A minibinder against a rust fungus glutathione peroxidase

The starting design was a helical minibinder of 88 residues, modelled with its third and fourth helices lying against a glutathione peroxidase from Pucciniales, the rust fungi. Nothing was measured in the lab: the structures and the effect of every change were all computed.

Target sequence: MTSQAIKNKVEDAISDHAIIVFSKSHCPYCNSTKKTFKEFNQEIHVVELDQCEDGAEQQAYLKTKTGQGTVPNIFIHKTHIGGNSDLQQLKEKGELRNLFR

Starting binder sequence: MRRRILRIVSGIRAVMEAPLVNVDSLRRYVEDLKALELDEMQKDMVEDLERFIGDIERSGSRVLNEEQQELAENFVEVWEKAAGALPP

This is the structural model for those sequences.
């Protein structure tokens, strides 16, 4: 898949979903992130990069886009939130629920 | 491979459940995992575990907080599940 095709695919996914998590199916940090959104009754879109043929390319693009090369890589309303530690910090501050609106 | 991973993971669980977590012991178990012929998924899982060990070290405490305890259990569970999928 071309570099532009990967960029378009990732950008479309971010634009199409209120909450999107780029994930790997065996990552405990990703499991913690999914559990947090479930706790807040939020529907999320998950991209399991380890189950996609182009997963490595998407992850590389996300690193270029955000500076973050790790999963989970979380977007809420197109805004890059960061990883699990960033999400948990927002939860601990009581600021997370305001982002769902 | 299954038995070797399960033995190492059993050791990791014991360290993580101790009243004070010994980071050096965790790093030695990680080296034991790296000595195996890991596939790409397992290599990613080792990197995640190394990240977790580093997070414990940076926290300055060897008593795991609630979030760290939950992550520790998740780490053990994903490794146990991965090992269980391997031939005996």
């Amino acid at each position: 898949m071309t570099s532009q095709a990967i960029k378009n695919k990732v950008e479309d996914a971010i634009s199409d979903h209120a909450i999107i998590v780029f994930s790997k199916s065996h990552c405990p940090y990703c499991n913690s992130t999914k559990k947090t959104f479930k706790e807040f009754n939020q529907e999320i879109h998950v991209v399991e990069l380890d189950q996609c043929e182009d997963g490595a390319e998407q992850q590389a693009y996300l690193k270029t886009k955000t500076g973050q090369g790790t999963v989970p890589n979380i977007f809420i309303h197109k805004t890059h939130i960061g990883g699990n530690s960033d999400l948990q910090q927002l939860k601990e501050k009581g600021e997370l629920r305001n982002l769902f609106r | 491979m299954r038995r070797r991973i399960l033995r190492i993971v059993s050791g990791i669980r014991a360290v993580m459940e101790a009243p004070l977590v010994n980071v050096d012991s965790l790093r030695r178990y990680v080296e034991d995992l790296k000595a195996l012929e890991l596939d790409e998924m397992q290599k990613d899982m080792v990197e995640d575990l190394e990240r977790f060990i580093g997070d414990i070290e940076r926290s300055g405490s060897r008593v795991l907080n609630e979030e760290q305890q939950e992550l520790a259990e998740n780490f053990v569970e994903v490794w146990e599940k991965a090992a269980g999928a391997l031939p005996p």

The interface centred on the target's P28 and Y29. From the binder's fourth helix, L71 and F75 packed against both, while N74 and V78 touched the proline. From its third helix, R51, F52 and D55 surrounded the tyrosine, with R51 also hydrogen bonding to the backbone of target V71. To one side, binder M41 and M45 rested on target H26, and binder D44 formed a salt bridge with target K24. To the other, binder E70 paired with target K35, and binder E67 lay against target Q88, near the like charge of target E92.

Each mutant was made from, and compared with, the best design so far, called the parent. All replacements were in the binder.

Taken alone, the R28G mutant was predicted to bind the target less tightly than its parent, the starting design. Binder position 28, in the second helix, had no lasting contact with the target as arginine or glycine, yet binder L71 lost its packing against target P28. Glycine tends to destabilize helices, so the effect may have travelled through the binder's fold. The replacement was dropped.

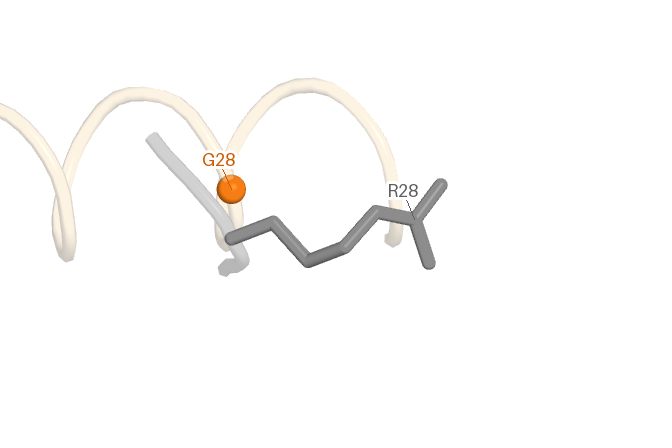
R28G, with no target residue near enough to draw; close-ups show the old side chain in gray, the new one in orange and target residues in blue. These views use one predicted model apiece and draw its polar contacts as dashes; the text counts only contacts that most of the models share.

With E67H, binding was expected to stay about level with the parent. The histidine still lay against target Q88, removed the like charge near target E92 and added a hydrogen bond to target N84. Binder N74 gained a hydrogen bond to the backbone of target P28, while binder L71 lost its packing on that residue. Gains and losses may have cancelled, and the parent was kept.

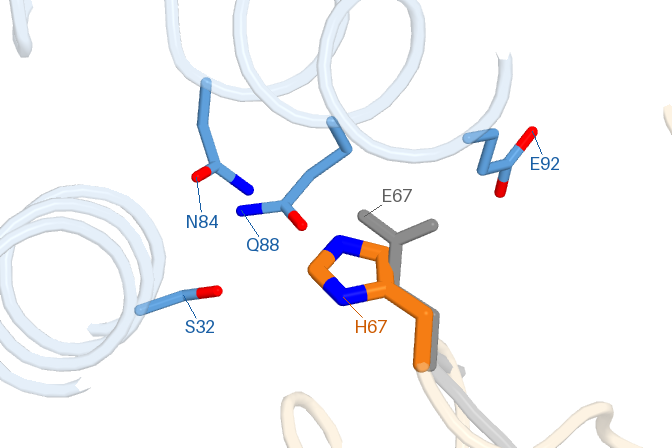
E67H with target S32, N84, Q88 and E92.

According to the prediction, F52Y+E57D+N74S made the binder better at holding the target. The serine at 74 preserved the packing against target P28 and added a hydrogen bond to target N31. Binder Y52 kept the backbone hydrogen bond to target Y29 but not the phenylalanine's packing, and position 57 stayed clear of the target. The new bond was a plausible source of the gain, although the replacements came together and none could claim it alone. This mutant became the parent.

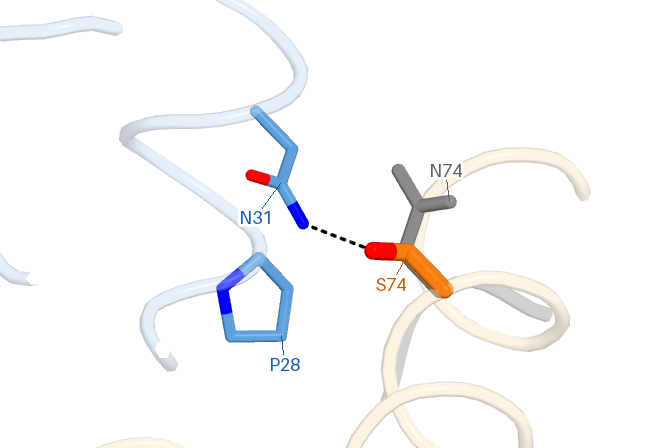
N74S with target P28 and N31.

The D44L+L71M+F75Y mutant was predicted to bind far less tightly than the parent. It could not be placed reliably on the target, so its contacts were unknown. Leucine could not reproduce the salt bridge from binder D44 to target K24, and the other replacements altered the hydrophobic pair covering target P28 and Y29. Any of these might have been responsible, and none was kept.

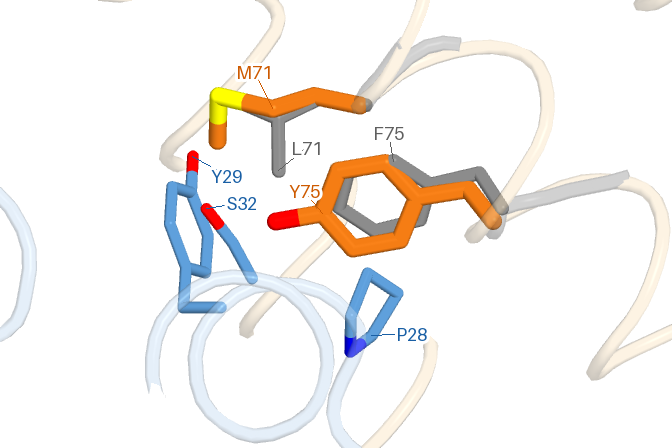
L71M and F75Y, laid onto the earlier design's pose, with target P28, Y29 and S32.

With L71Q, binding was expected to fall sharply, and again no trustworthy bound arrangement emerged. Here a single replacement was enough. Leucine had offered a branched hydrocarbon surface to the rings of target P28 and Y29, whereas glutamine ends in an amide that is costly to bury without hydrogen bonding partners. The position appeared to need a nonpolar side chain, and L71 stayed.

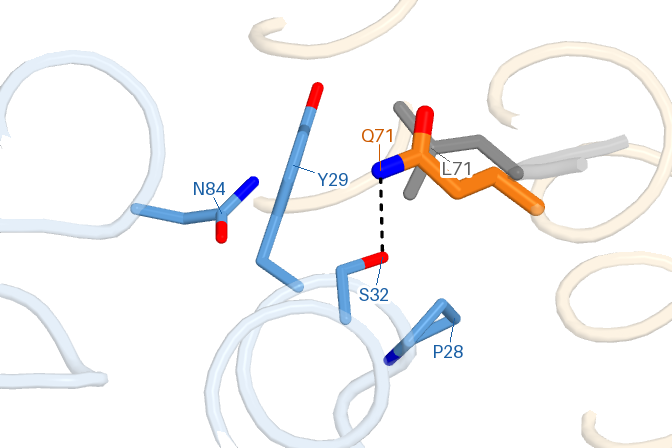
L71Q with target P28, Y29, S32 and N84.

The prediction for L20E+V23L+E66P was a binder better at holding the target. None of these positions, in a loop, the second helix and the fourth helix respectively, touched the target consistently before or after, so the contacts did not explain the gain. An effect on the binder's own fold was possible. All three were carried into the new parent.

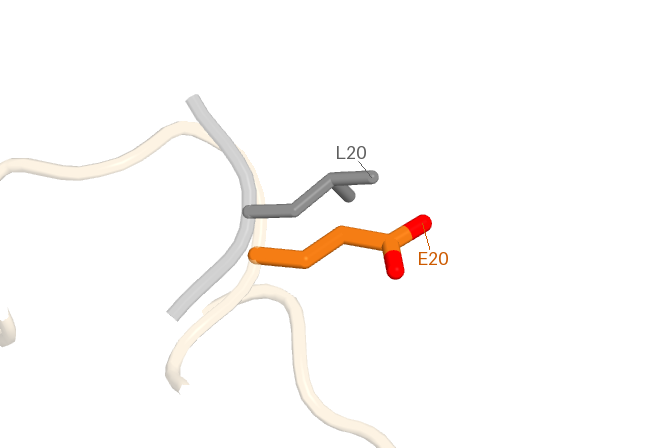
L20E, with no target residue close enough to be shown.

On its own, Y52F left the predicted binding about as tight as in the parent. This return to the original residue preserved the backbone hydrogen bond to target Y29. The tyrosine's hydroxyl therefore seemed dispensable, which suggested that the earlier gain from F52Y+E57D+N74S owed more to the other two replacements. The parent retained Y52.

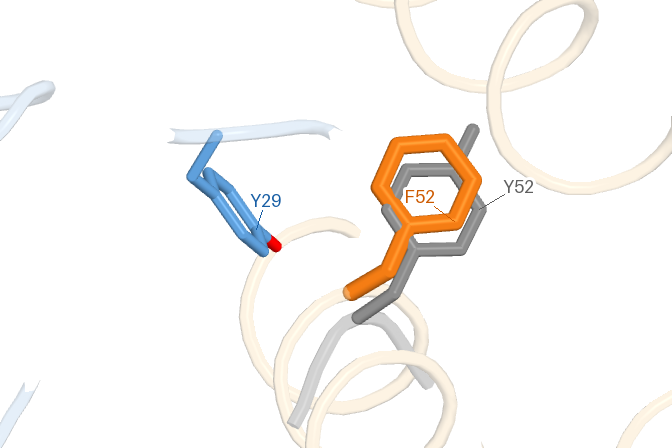
Y52F with target Y29.

Once D48N+R51M+S74Q was introduced, binding was expected to decrease greatly. Methionine at 51 still packed against target Y29 but could not supply arginine's hydrogen bond to the backbone of target V71. Binder D48 had grazed the target from H26 through Y29, and asparagine grazed only C27 and Y29. Binder Q74 kept the serine's contacts, and binder D44 gained packing against target K24. The lost backbone bond was the clearest suspect, though it was not isolated, and the mutant was set aside.

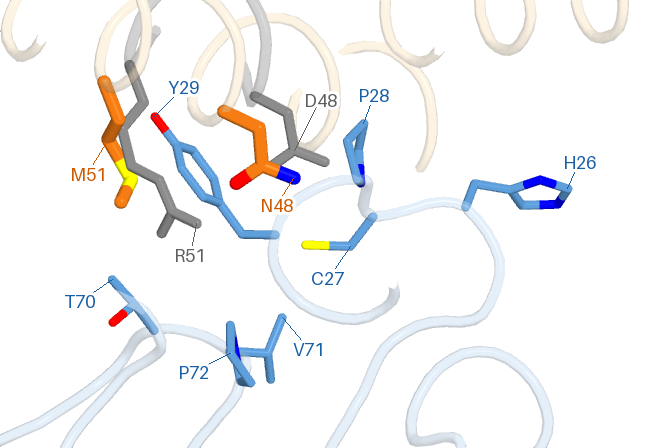
R51M and D48N with target H26, C27, P28, Y29, T70, V71 and P72.

M45Q was predicted to make the binder much worse at holding the target. Glutamine still lay against target H26, but farther along the interface binder S74 lost its hydrogen bond to target N31. Methionine's flexible, nonpolar side chain probably suited the face of the histidine ring better than an amide did, and the distant loss hinted at a shift in how the binder sat. M45 remained.

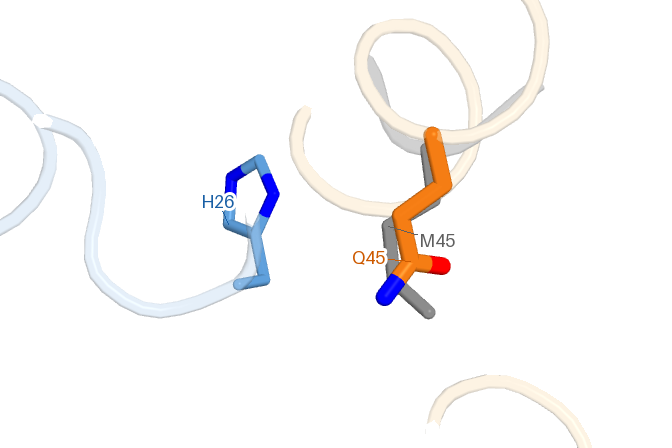
M45Q with target H26.

The R51Q+D55V+E67H mutant was predicted to bind far more weakly than the parent. Binder Q51 lost arginine's hold on target Y29 and V71, binder V55 could not make aspartate's hydrogen bond to Y29, and binder Y52 lost its backbone bond to the same tyrosine. Binder H67 still touched target Q88. Since E67H alone had been neutral in an earlier parent, dismantling the network around target Y29 was the likelier cause. The parent was unchanged.

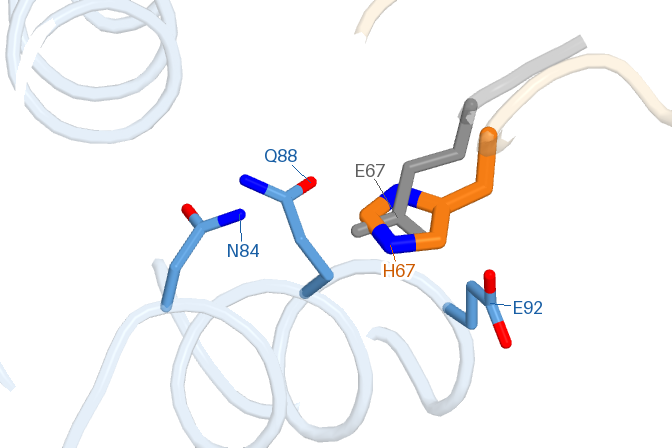
E67H with target N84, Q88 and E92.

With D48Q+E70I+L71F, binding was expected to drop steeply, and the modelling found no convincing way to seat the binder. Isoleucine removed the charge with which binder E70 had paired with target K35. Phenylalanine at 71 was nonpolar but bulkier than leucine, and may have crowded target P28 and Y29, while glutamine lengthened position 48. Their separate effects could not be told apart, and all were dropped.

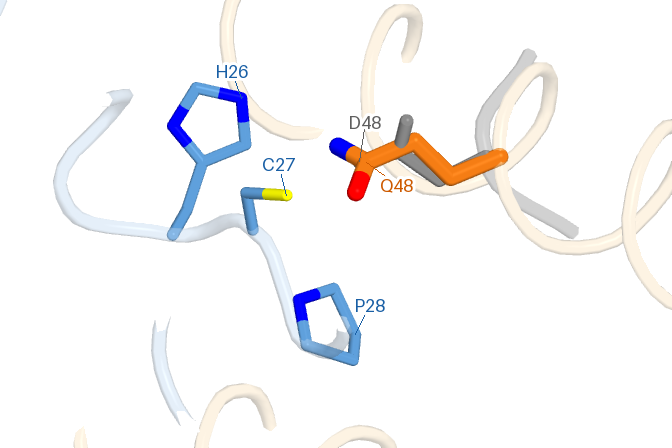
D48Q with target H26, C27 and P28.

According to the prediction, R51V left the binder far worse at holding the target. Valine still touched target Y29, but the hydrogen bond to the backbone of target V71 disappeared, as did the one between binder S74 and target N31. This isolated position 51 and suggested that packing alone was insufficient there. Arginine can lay its long side chain along a ring and still donate a hydrogen bond from its tip. R51 stayed.

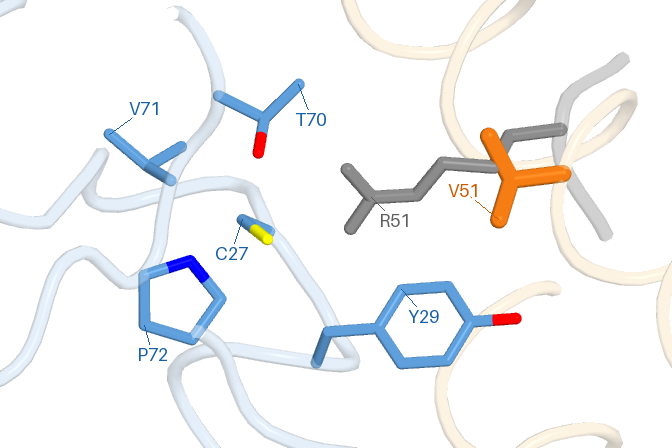
R51V with target C27, Y29, T70, V71 and P72.

Taken alone, the D48E mutant was predicted to bind less tightly than the parent. Binder D48 had only brushed target H26, C27, P28 and Y29, and glutamate brushed C27, Y29 and V71 instead. With the charge unchanged, the extra length was presumably hard to accommodate, although such light contacts offered no firm explanation. The aspartate was retained.

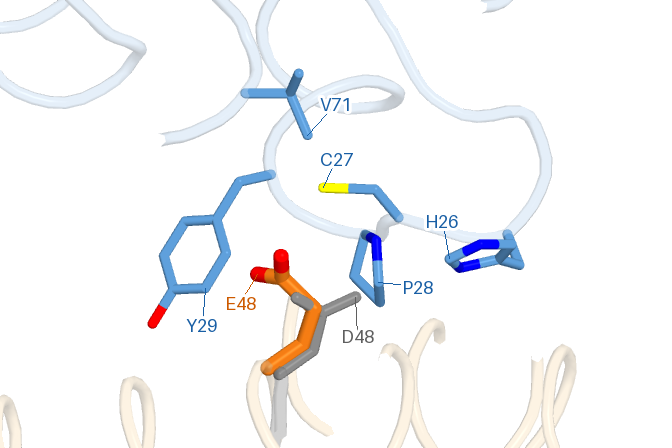
D48E with target H26, C27, P28, Y29 and V71.

For M41K+E47P+E67L, binding was expected to remain roughly level. Binder K41 packed against target H26 as methionine had, binder L67 kept the contact with target Q88, and position 47 stayed off the target. Binder D44 gained a hydrogen bond to target H26, and binder E70 traded its salt bridge with target K35 for a hydrogen bond to target S32. Proline usually strains a helix, so the level result could have concealed opposing effects. The mutant was not adopted.

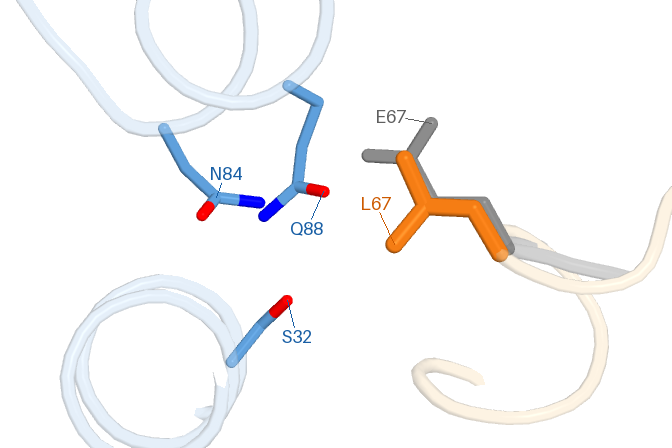
E67L with target S32, N84 and Q88.

R51Y+E67A+F75L was predicted to weaken the binder's hold greatly. Binder Y51 packed against target Y29 and hydrogen bonded to target S85, but lost the bond to target V71. Binder A67 no longer reached target Q88, and binder L75 touched target P28 without reaching Y29. Binder M45, D55 and S74 also lost their links to target H26, Y29 and N31 respectively. The loosening was too widespread to pin on one replacement, and none was kept.

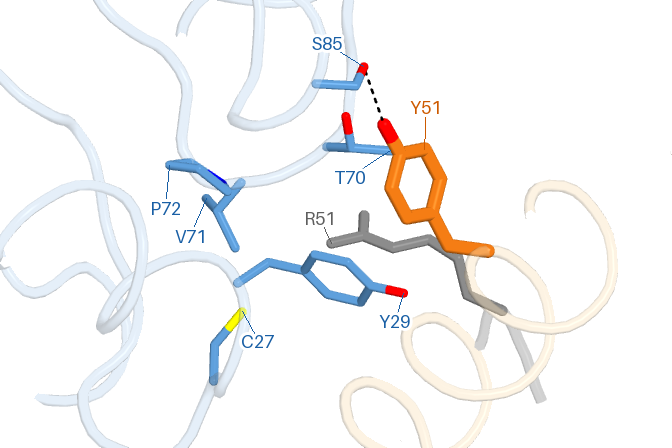
R51Y with target C27, Y29, T70, V71, P72 and S85.

The D44E+S74A+F75L mutant was predicted to bind much less tightly than the parent. Binder E44 kept the salt bridge with target K24 and added packing and a hydrogen bond to target H26, but binder M45 lost its contact with that histidine. Alanine at 74 could not hydrogen bond to target N31, and leucine at 75 again fell short of target Y29. Added contacts at the edge apparently could not offset the losses nearer the centre, and the parent stood.

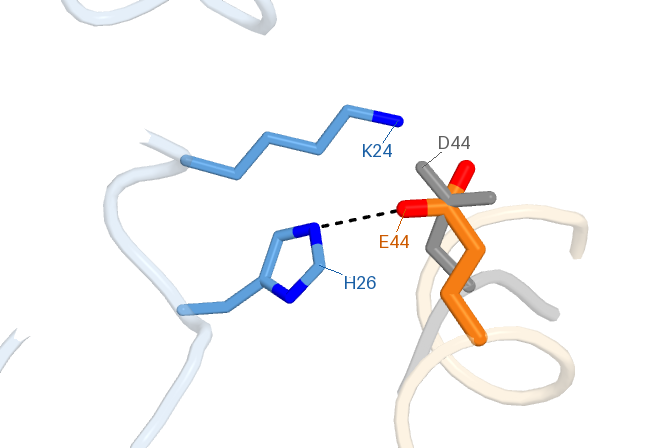
D44E with target K24 and H26.

With E67R, binding was expected to stay about the same. Arginine kept the packing against target Q88 and formed a salt bridge with target E92. Salt bridges at an exposed rim often contribute little, because both charges are already well solvated by water, and that may have applied here. The replacement was not taken forward.

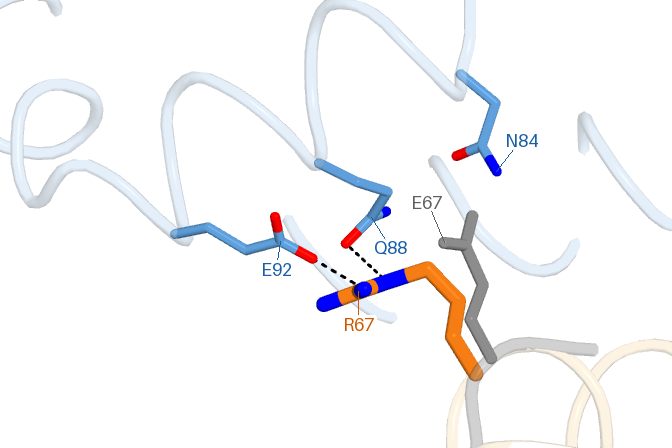
E67R with target N84, Q88 and E92.

According to the prediction, E67L made the binder better at holding the target. Leucine packed against target Q88, and binder E70 again exchanged its salt bridge with target K35 for a hydrogen bond to target S32. Since histidine and arginine had brought no gain, a nonpolar side chain, which also favors a helix, perhaps suited this spot better than a new polar partnership. The result also suggested that M41K, E47P or both had masked the benefit earlier. This mutant became the parent.

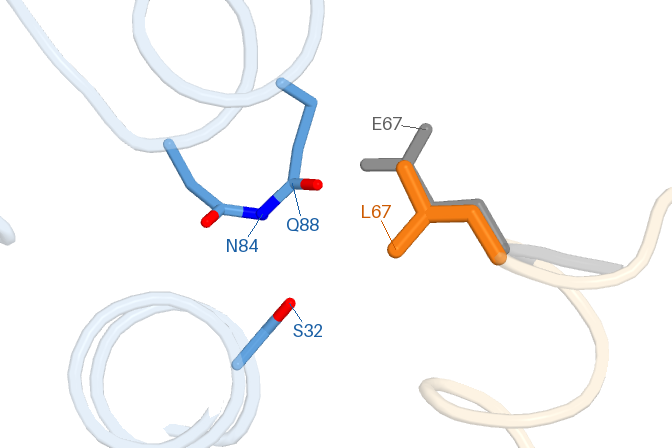
E67L with target S32, N84 and Q88.

That design was the best overall, carrying L20E+V23L+F52Y+E57D+E66P+E67L+N74S. It was predicted to bind far better than the starting design, and its interface was modelled with confidence.

Final binder sequence: MRRRILRIVSGIRAVMEAPEVNLDSLRRYVEDLKALELDEMQKDMVEDLERYIGDIDRSGSRVLNPLQQELAESFVEVWEKAAGALPP

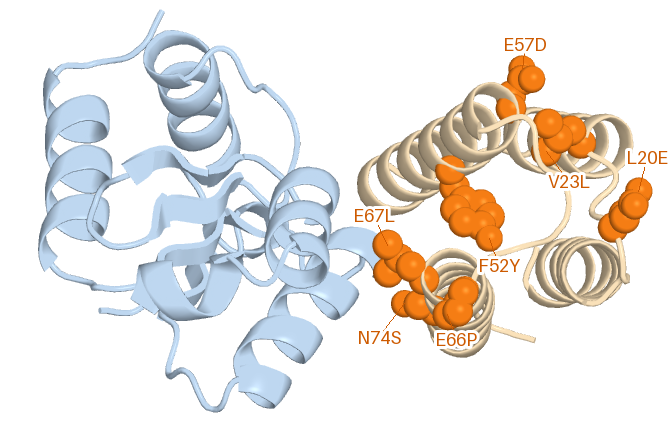
The whole final complex, with the target in pale blue, the binder in pale orange and the side chains that differ from the start as orange spheres.

For this target, the predictions favored a close nonpolar cover over its P28 and Y29, supplied by binder L71, F75 and V78, with polar contacts around it. Arginine at binder position 51 packed against the tyrosine while reaching the backbone of target V71, supported by D55 and either aromatic residue tested at 52. At target H26 and K24, the favored arrangement was methionine at binder position 45, with aspartates at 44 and 48. On the other flank, it was serine at 74 bonding to target N31, glutamate at 70 bonding to target S32, and leucine at 67 against target Q88.

The predictions argued against glutamine at binder positions 45 and 71, giving up arginine at 51, lengthening D48, and glycine at 28 in the second helix. Changes to F75 appeared only in combinations that fared badly, so keeping it was the cautious choice. Extra hydrogen bonds or salt bridges at the rim did not by themselves improve predicted binding, and the favored designs all left the central packing intact.